Researcher: The target is an antibiotic biosynthesis monooxygenase, or possibly one domain of it. The binder is a nanobody, numbered sequentially rather than by an antibody scheme.

Target: MPYLLIRHKVKDYARWKPVFEEHGSTRKDKGSKGGYLFRSSDDPDEIVILLEWDDLGRAREFARSEDLRQAMKRAGVSDKPDVYFLEEIERVSV

Starting nanobody: EVQLVESGGGLVQAGGSLRLSCVASGIPLGHNPTAWYRQPPGNERDWVATIYKSHTYDADSVKGRFTVSRDNAKNTLYLQMNSLEPEDTATYYCWDYKNDIWGQGTLVTVSS

Backbone model:
Amino acid sequence: MPYLLIRHKVKDYARWKPVFEEHGSTRKDKGSKGGYLFRSSDDPDEIVILLEWDDLGRAREFARSEDLRQAMKRAGVSDKPDVYFLEEIERVSV
Amino acid sequence: EVQLVESGGGLVQAGGSLRLSCVASGIPLGHNPTAWYRQPPGNERDWVATIYKSHTYDADSVKGRFTVSRDNAKNTLYLQMNSLEPEDTATYYCWDYKNDIWGQGTLVTVSS
């Protein structure tokens, strides 16, 4: 199963969240199947997004898109995102 | 052509209230996040509040005092500002996320 993981900081989560939600229709159209939104327990401004994707080619196109870059800038992303393209190997029971 | 026009600013005493308006043309409000920002004298623009669909989001500095709302029939965004303090003195701007369009701003001055 392909996944896209993005980690970045934001200036303010409440400012960032509505932009992330609006951008959801674009993610769906580009092949996202949804996933998880995480907030670092040590830094409330650090966000990790883990999204299942139709395929990694579509995930890569989305991740490099100008639309995503502009959305991140306008949402107040405050550092350079770390981006990972992943294949699920197995689910560990414990 | 998308335009945003703010109004309702003025001089008010600390503890007072004002309601700002932002009339949009060329785009229906409510399809995208629409926000209020403010620029204190000599400082950068700071985020104040956003409305998107049925949800509102507020900066901690204004939480409980400012309320953002929208009237779709008038295509107008509002900011109700209560319990105003001198540090709320700023030019207030309306912003549309998707088009990255700003209004001209409306000045709010809060005297002590």

Where is the site?

Modeller: It is mostly helical, spanning target A14 to T26 and D67 to R74, plus D12 in a loop. All structures and binding effects here are computed estimates, untested by experiment.

Researcher: The first step is P33->A, Y57->F and Y97->D. Binder P33 (CDR1) rests on target P18 and E22, Y57 (CDR2) on A14, K17 and P18, and Y97 (CDR3) on V19, E22 and R74. Should I prioritize it?

Modeller: No, predicted binding falls sharply, with no reliable pose. Aspartate beside target E22 may be repelled.

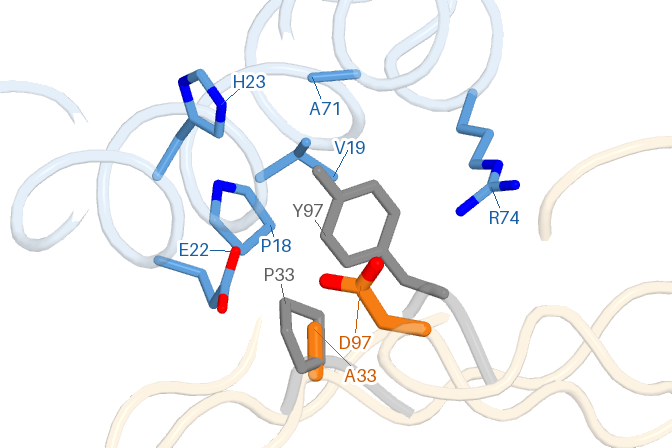
Y97->D and P33->A overlaid on the earlier pose near target P18, E22 and R74, with old side chains gray, new ones orange and target residues blue. Here and below, any dashes link polar atoms that lie close in one sampled model; only those that persist from model to model count as bonds in the text.

Researcher: Back on the starting design, would Y57->R, D58->Y and K98->R bind differently? Y57 covers target A14, K17 and P18, D58 grazes A14, and K98 salt-bridges E22.

Modeller: Yes, far more weakly in the prediction. No placement is convincing, so the cause is unclear.

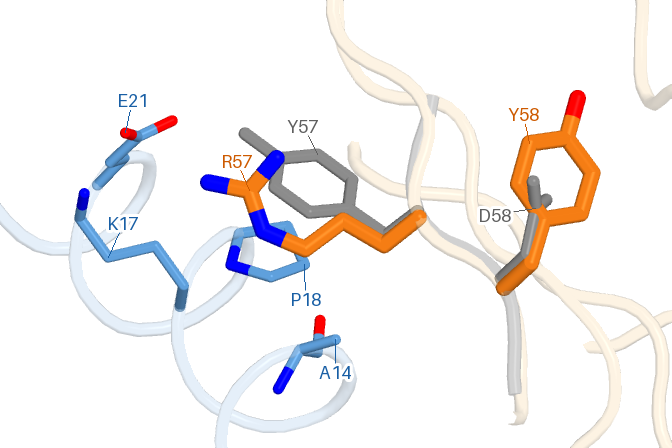
Y57->R and D58->Y overlaid on the earlier pose near target A14 and K17.

Researcher: Are Y52->L, Y57->W, W95->S and K98->L favourable? Besides changing Y57 and K98 again, they replace Y52, against target P18, E21 and E22, and W95, against R74.

Modeller: Strongly unfavourable, as modelled, and the pose is uncertain. Losing two aromatics and a salt bridge together may cost too much.

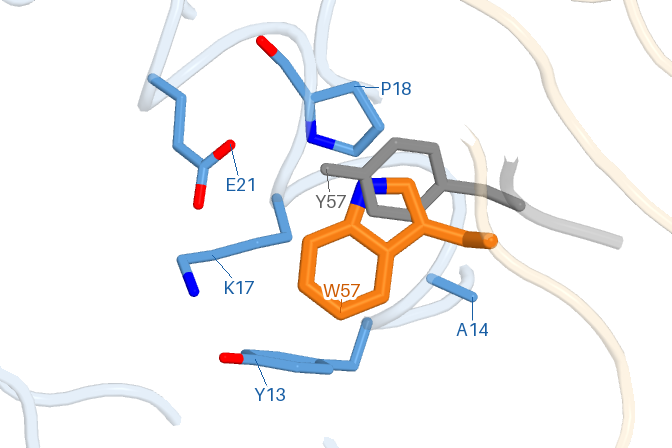
Y57->W near target A14, K17 and P18.

Researcher: How do N32->D, Y57->W and Y97->F alter recognition? N32 just brushes target E22, while the tyrosines meet P18 and V19 respectively.

Modeller: Predicted recognition worsens greatly, with no dependable pose. Both positions stay aromatic, so the added acid near E22 is one suspect.

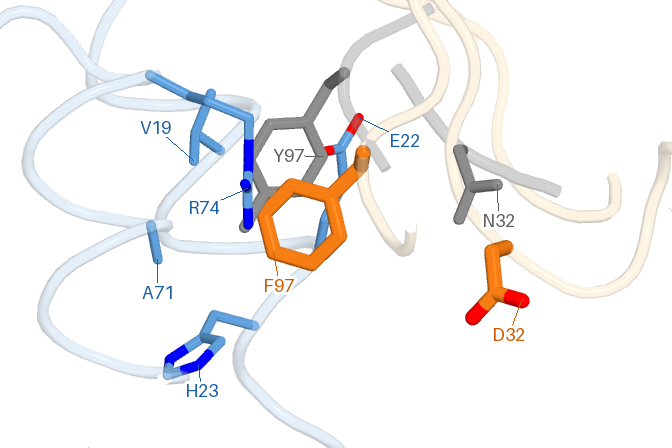
Y97->F and N32->D with target E22 and R74.

Researcher: Y52->F, Y57->H and Y97->Q replace the tyrosines around target P18 and V19. Improvement or regression?

Modeller: A large predicted regression, without a credible complex. Glutamine may cover nonpolar V19 less well than a ring.

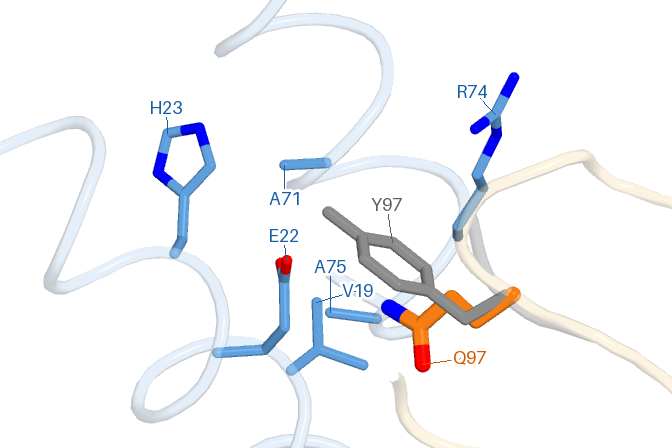
Y97->Q overlaid on the earlier pose near target V19 and R74.

Researcher: Do Y52->S, Y97->M and D100->A tighten or loosen binding? Both tyrosines touch target E22, and D100 lies against R74.

Modeller: They loosen it greatly, by the look of the model, which finds no firm pose. Smaller side chains probably leave gaps.

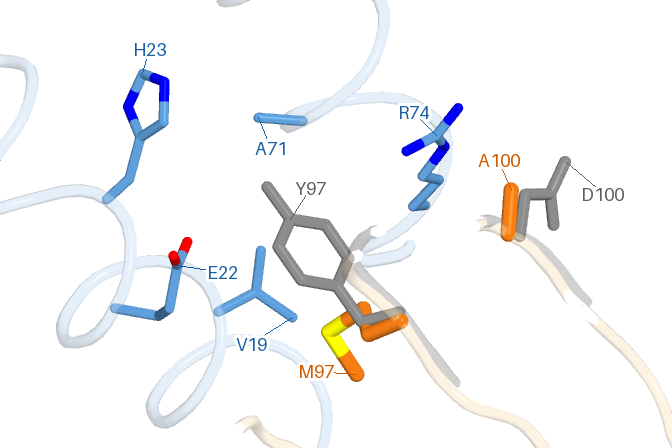
Y97->M and D100->A overlaid on the earlier pose near target R74.

Researcher: Should I prioritize T50->N, Y52->R, D58->N and Y97->V? T50 and Y52 sit on target P18, D58 skims A14, and Y97 meets V19.

Modeller: No, expected binding drops steeply and the placement is unresolved. Polar replacements may suit the nonpolar proline ring poorly.

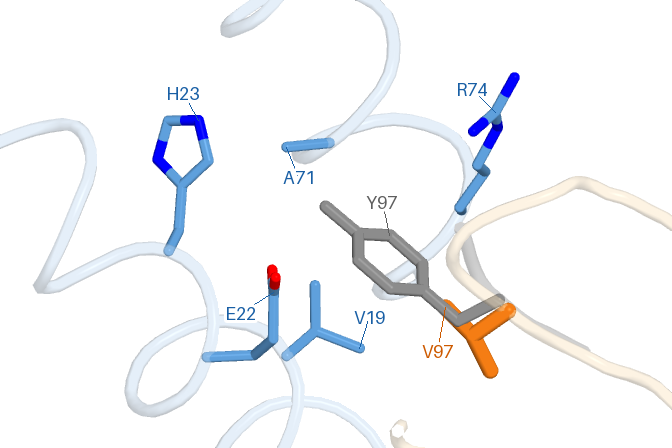
Y97->V overlaid on the earlier pose near target V19 and E22.

Researcher: Would P33->Y, D58->E, Y97->V and D100->E bind differently? The originals touch target P18, A14, V19 and R74 respectively, D58 only faintly.

Modeller: Yes, much more weakly, the model suggests, with no trustworthy pose. Tyrosine may crowd position 33 while valine underfills 97.

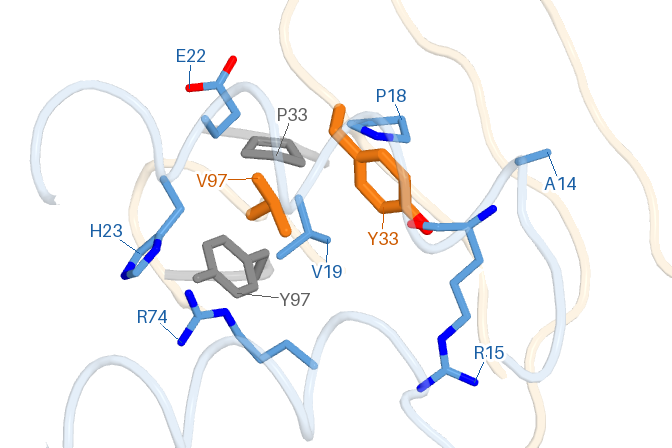
Y97->V and P33->Y near target P18, V19 and E22.

Researcher: Are T50->L, Y52->F and D58->L favourable? T50 and Y52 share target P18, and D58 hardly reaches A14.

Modeller: Very unfavourable computationally, with no settled pose. Simply making CDR2 more hydrophobic seems not to help.

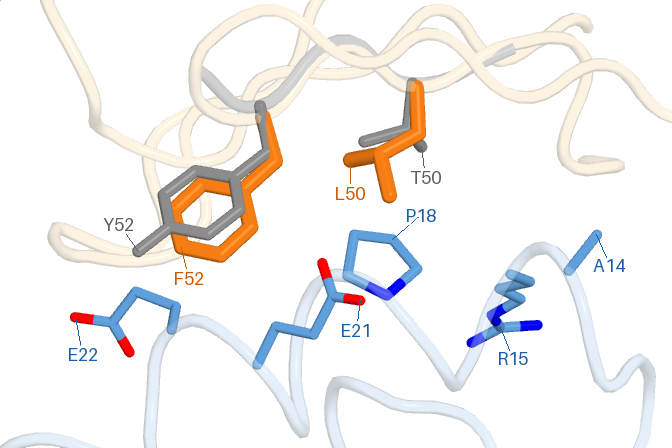
Y52->F and T50->L overlaid on the earlier pose near target P18.

Researcher: How do N32->R, K98->R and N99->L affect recognition? N32 grazes target E22, K98 pairs with it, and N99 has no lasting contact.

Modeller: Modelled recognition worsens sharply and no pose is reliable. Arginine keeps the charge at 98, so the contacts offer no explanation.

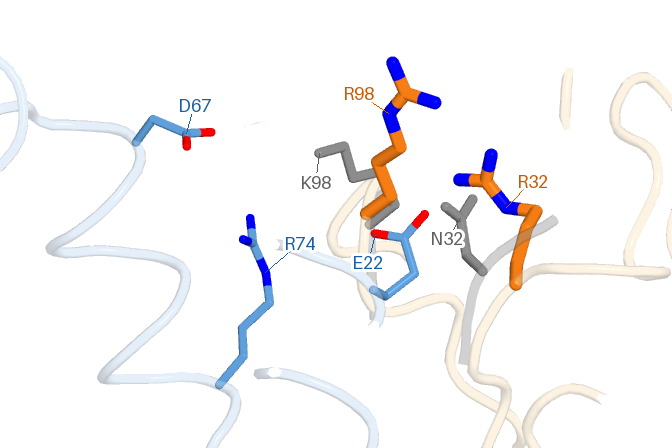
K98->R and N32->R with target E22, D67 and R74.

Researcher: Are Y52->V, Y57->F, Y97->A and D100->S an improvement or a regression? Y52 and Y57 flank target P18, while Y97 and D100 meet R74.

Modeller: A severe predicted regression, with the placement in doubt. Three side chains shrink, probably sacrificing contact area.

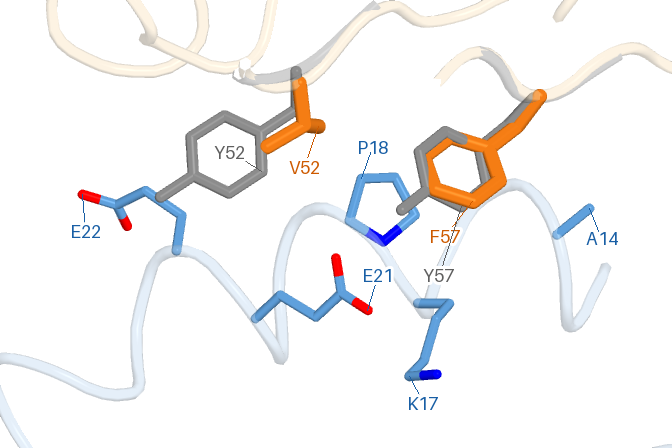
Y57->F and Y52->V overlaid on the earlier pose near target P18 and E21.

Researcher: Do N32->R, T56->G and Y97->F tighten or loosen binding? N32 brushes target E22, T56 has no stable contact, and Y97 lies on V19, E22 and R74.

Modeller: Much looser, as predicted, with no convincing complex. Glycine might make CDR2 too flexible, but nothing isolates it.

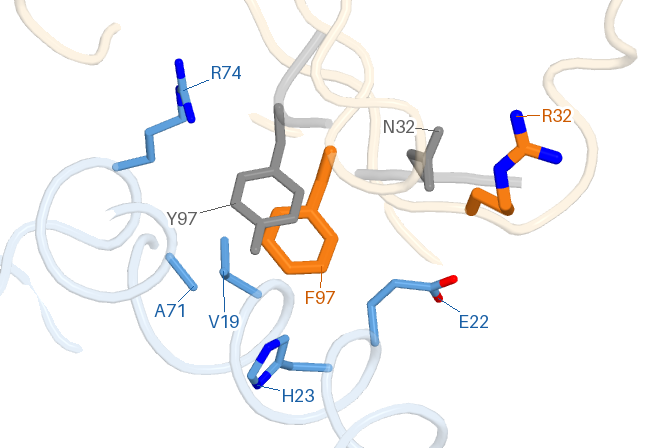
Y97->F and N32->R with target V19, E22 and R74.

Researcher: Should I prioritize Y52->D, Y97->L and K98->H? All three originals contact target E22.

Modeller: No, computed binding falls steeply and the pose is unreliable. Adding an acid and removing a positive charge probably suits E22 badly.

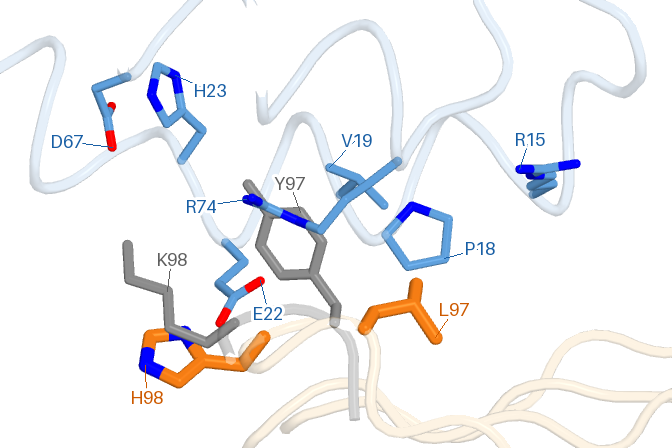
Y97->L and K98->H near target E22 and R74.

Researcher: Would N32->Y, Y57->M and W95->E bind differently? N32 skims target E22, Y57 covers A14, K17 and P18, and W95 rests on R74.

Modeller: Yes, more weakly, in a different predicted pose. Y32 reaches target R74, M57 meets Y13, A14 and K17, and E95 holds no consistent contact. Opposite charge alone may not replace tryptophan's broad face. The starting design remains the current lead.

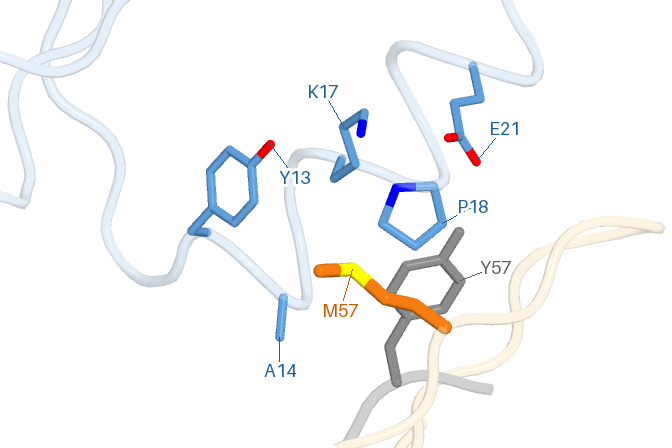
Y57->M near target Y13, A14 and K17.

Researcher: Are P33->L, Y97->F and K98->A favourable? P33 touches target P18 and E22, Y97 touches V19, E22 and R74, and K98 salt-bridges E22.

Modeller: Favourable in the prediction, and this becomes the current lead. L33 adds target V19 and F97 adds A71, keeping the backbone hydrogen bond to R74. A98 only grazes R74, and Y57 leaves K17. Extra nonpolar packing plausibly outweighs the lost salt bridge, though Y97->F also appeared in unsuccessful combinations.

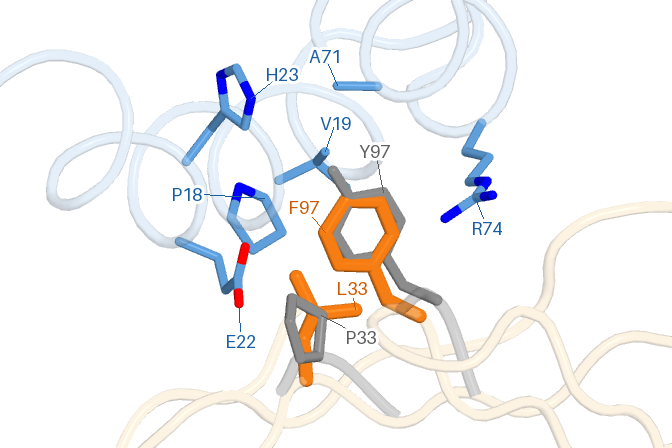
Y97->F and P33->L near target P18, V19 and A71.

Researcher: On that lead, how do N32->R, H55->K and D58->Y alter recognition? N32 and H55 have no steady contact, and D58 brushes target A14.

Modeller: Predicted recognition improves, and all three carry forward. K55 salt-bridges target E21, while R32 stays uninvolved and Y58 still just brushes A14. The bridge and a more positive charge facing this acidic helix may both help.

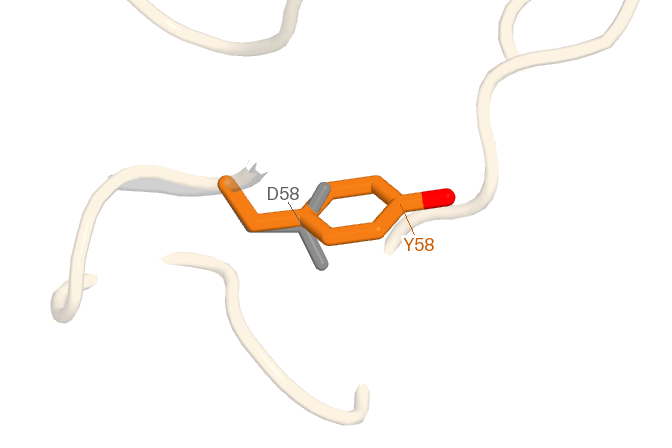
D58->Y, with no target residue close enough to draw.

Researcher: Are K55->H, Y57->W, A98->R and N99->L an improvement or a regression? K55 pairs with target E21, Y57 hydrogen-bonds to it and covers A14 and P18, A98 grazes R74, and N99 is uninvolved.

Modeller: A predicted improvement, giving a new current lead. R98 salt-bridges target E22 and D67, and its backbone hydrogen-bonds to R74. W57 lies across A14, P18 and E21. H55 gives up the bridge, and L99 makes no lasting contact. Arginine spanning two acids may explain the gain, but R98 and W57 both featured in earlier failures, so context seems to matter.

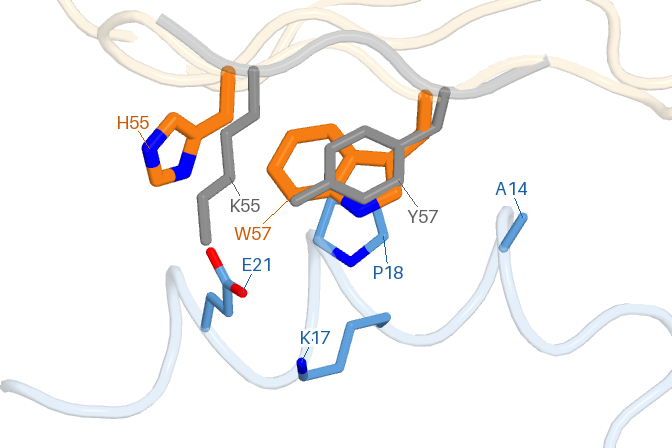
Y57->W and K55->H near target A14, P18 and E21.

Researcher: Do T50->Y, Y52->D, Y58->W and R98->Y tighten or loosen binding? T50 touches target P18, Y52 meets E21 and E22, Y58 skims A14, and R98 bridges E22 and D67.

Modeller: Greatly loosened, by the look of the prediction, with no dependable pose. Removing arginine and placing aspartate beside two glutamates probably spoils the charge match. The current lead stands.

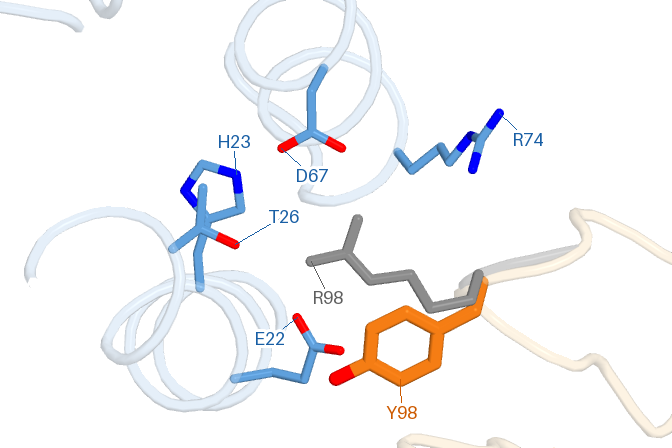
R98->Y overlaid on the earlier pose near target E22 and D67.

Researcher: Which design is best overall?

Modeller: The one carrying N32->R, P33->L, Y57->W, D58->Y, Y97->F, K98->R and N99->L. Its modelled interface is confident, and it is predicted to bind far better than the start.

Final nanobody: EVQLVESGGGLVQAGGSLRLSCVASGIPLGHRLTAWYRQPPGNERDWVATIYKSHTWYADSVKGRFTVSRDNAKNTLYLQMNSLEPEDTATYYCWDFRLDIWGQGTLVTVSS

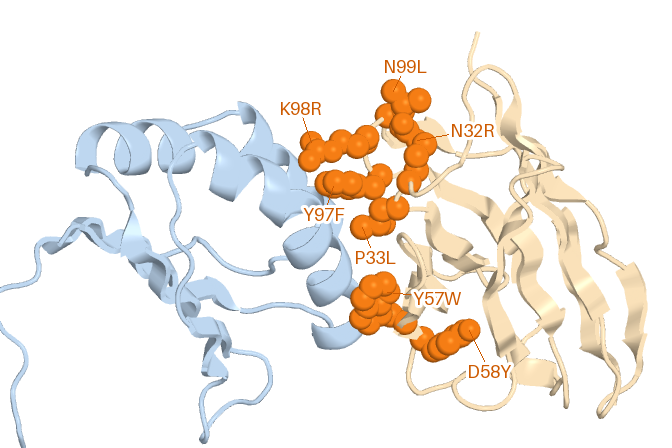
The final complex, target pale blue and binder pale orange, with side chains that differ from the start as orange spheres.

Researcher: What does this target want from a binder?

Modeller: The predictions favor nonpolar cover for target A14, P18, V19 and A71, supplied by binder L33, T50, W57 and F97, with Y52 against E21 and E22. They favor arginine at 98 between E22 and D67, and W95 with acidic D100 at R74. Framework Y37 hydrogen-bonds to target R15, and W47 lies on D12, A14 and R15; neither was varied.

They argue against acids near E21 and E22, a nonaromatic residue at 97, and replacing T50, Y52, W95 or D100. Every step combined mutations, so these preferences are inferences from groups.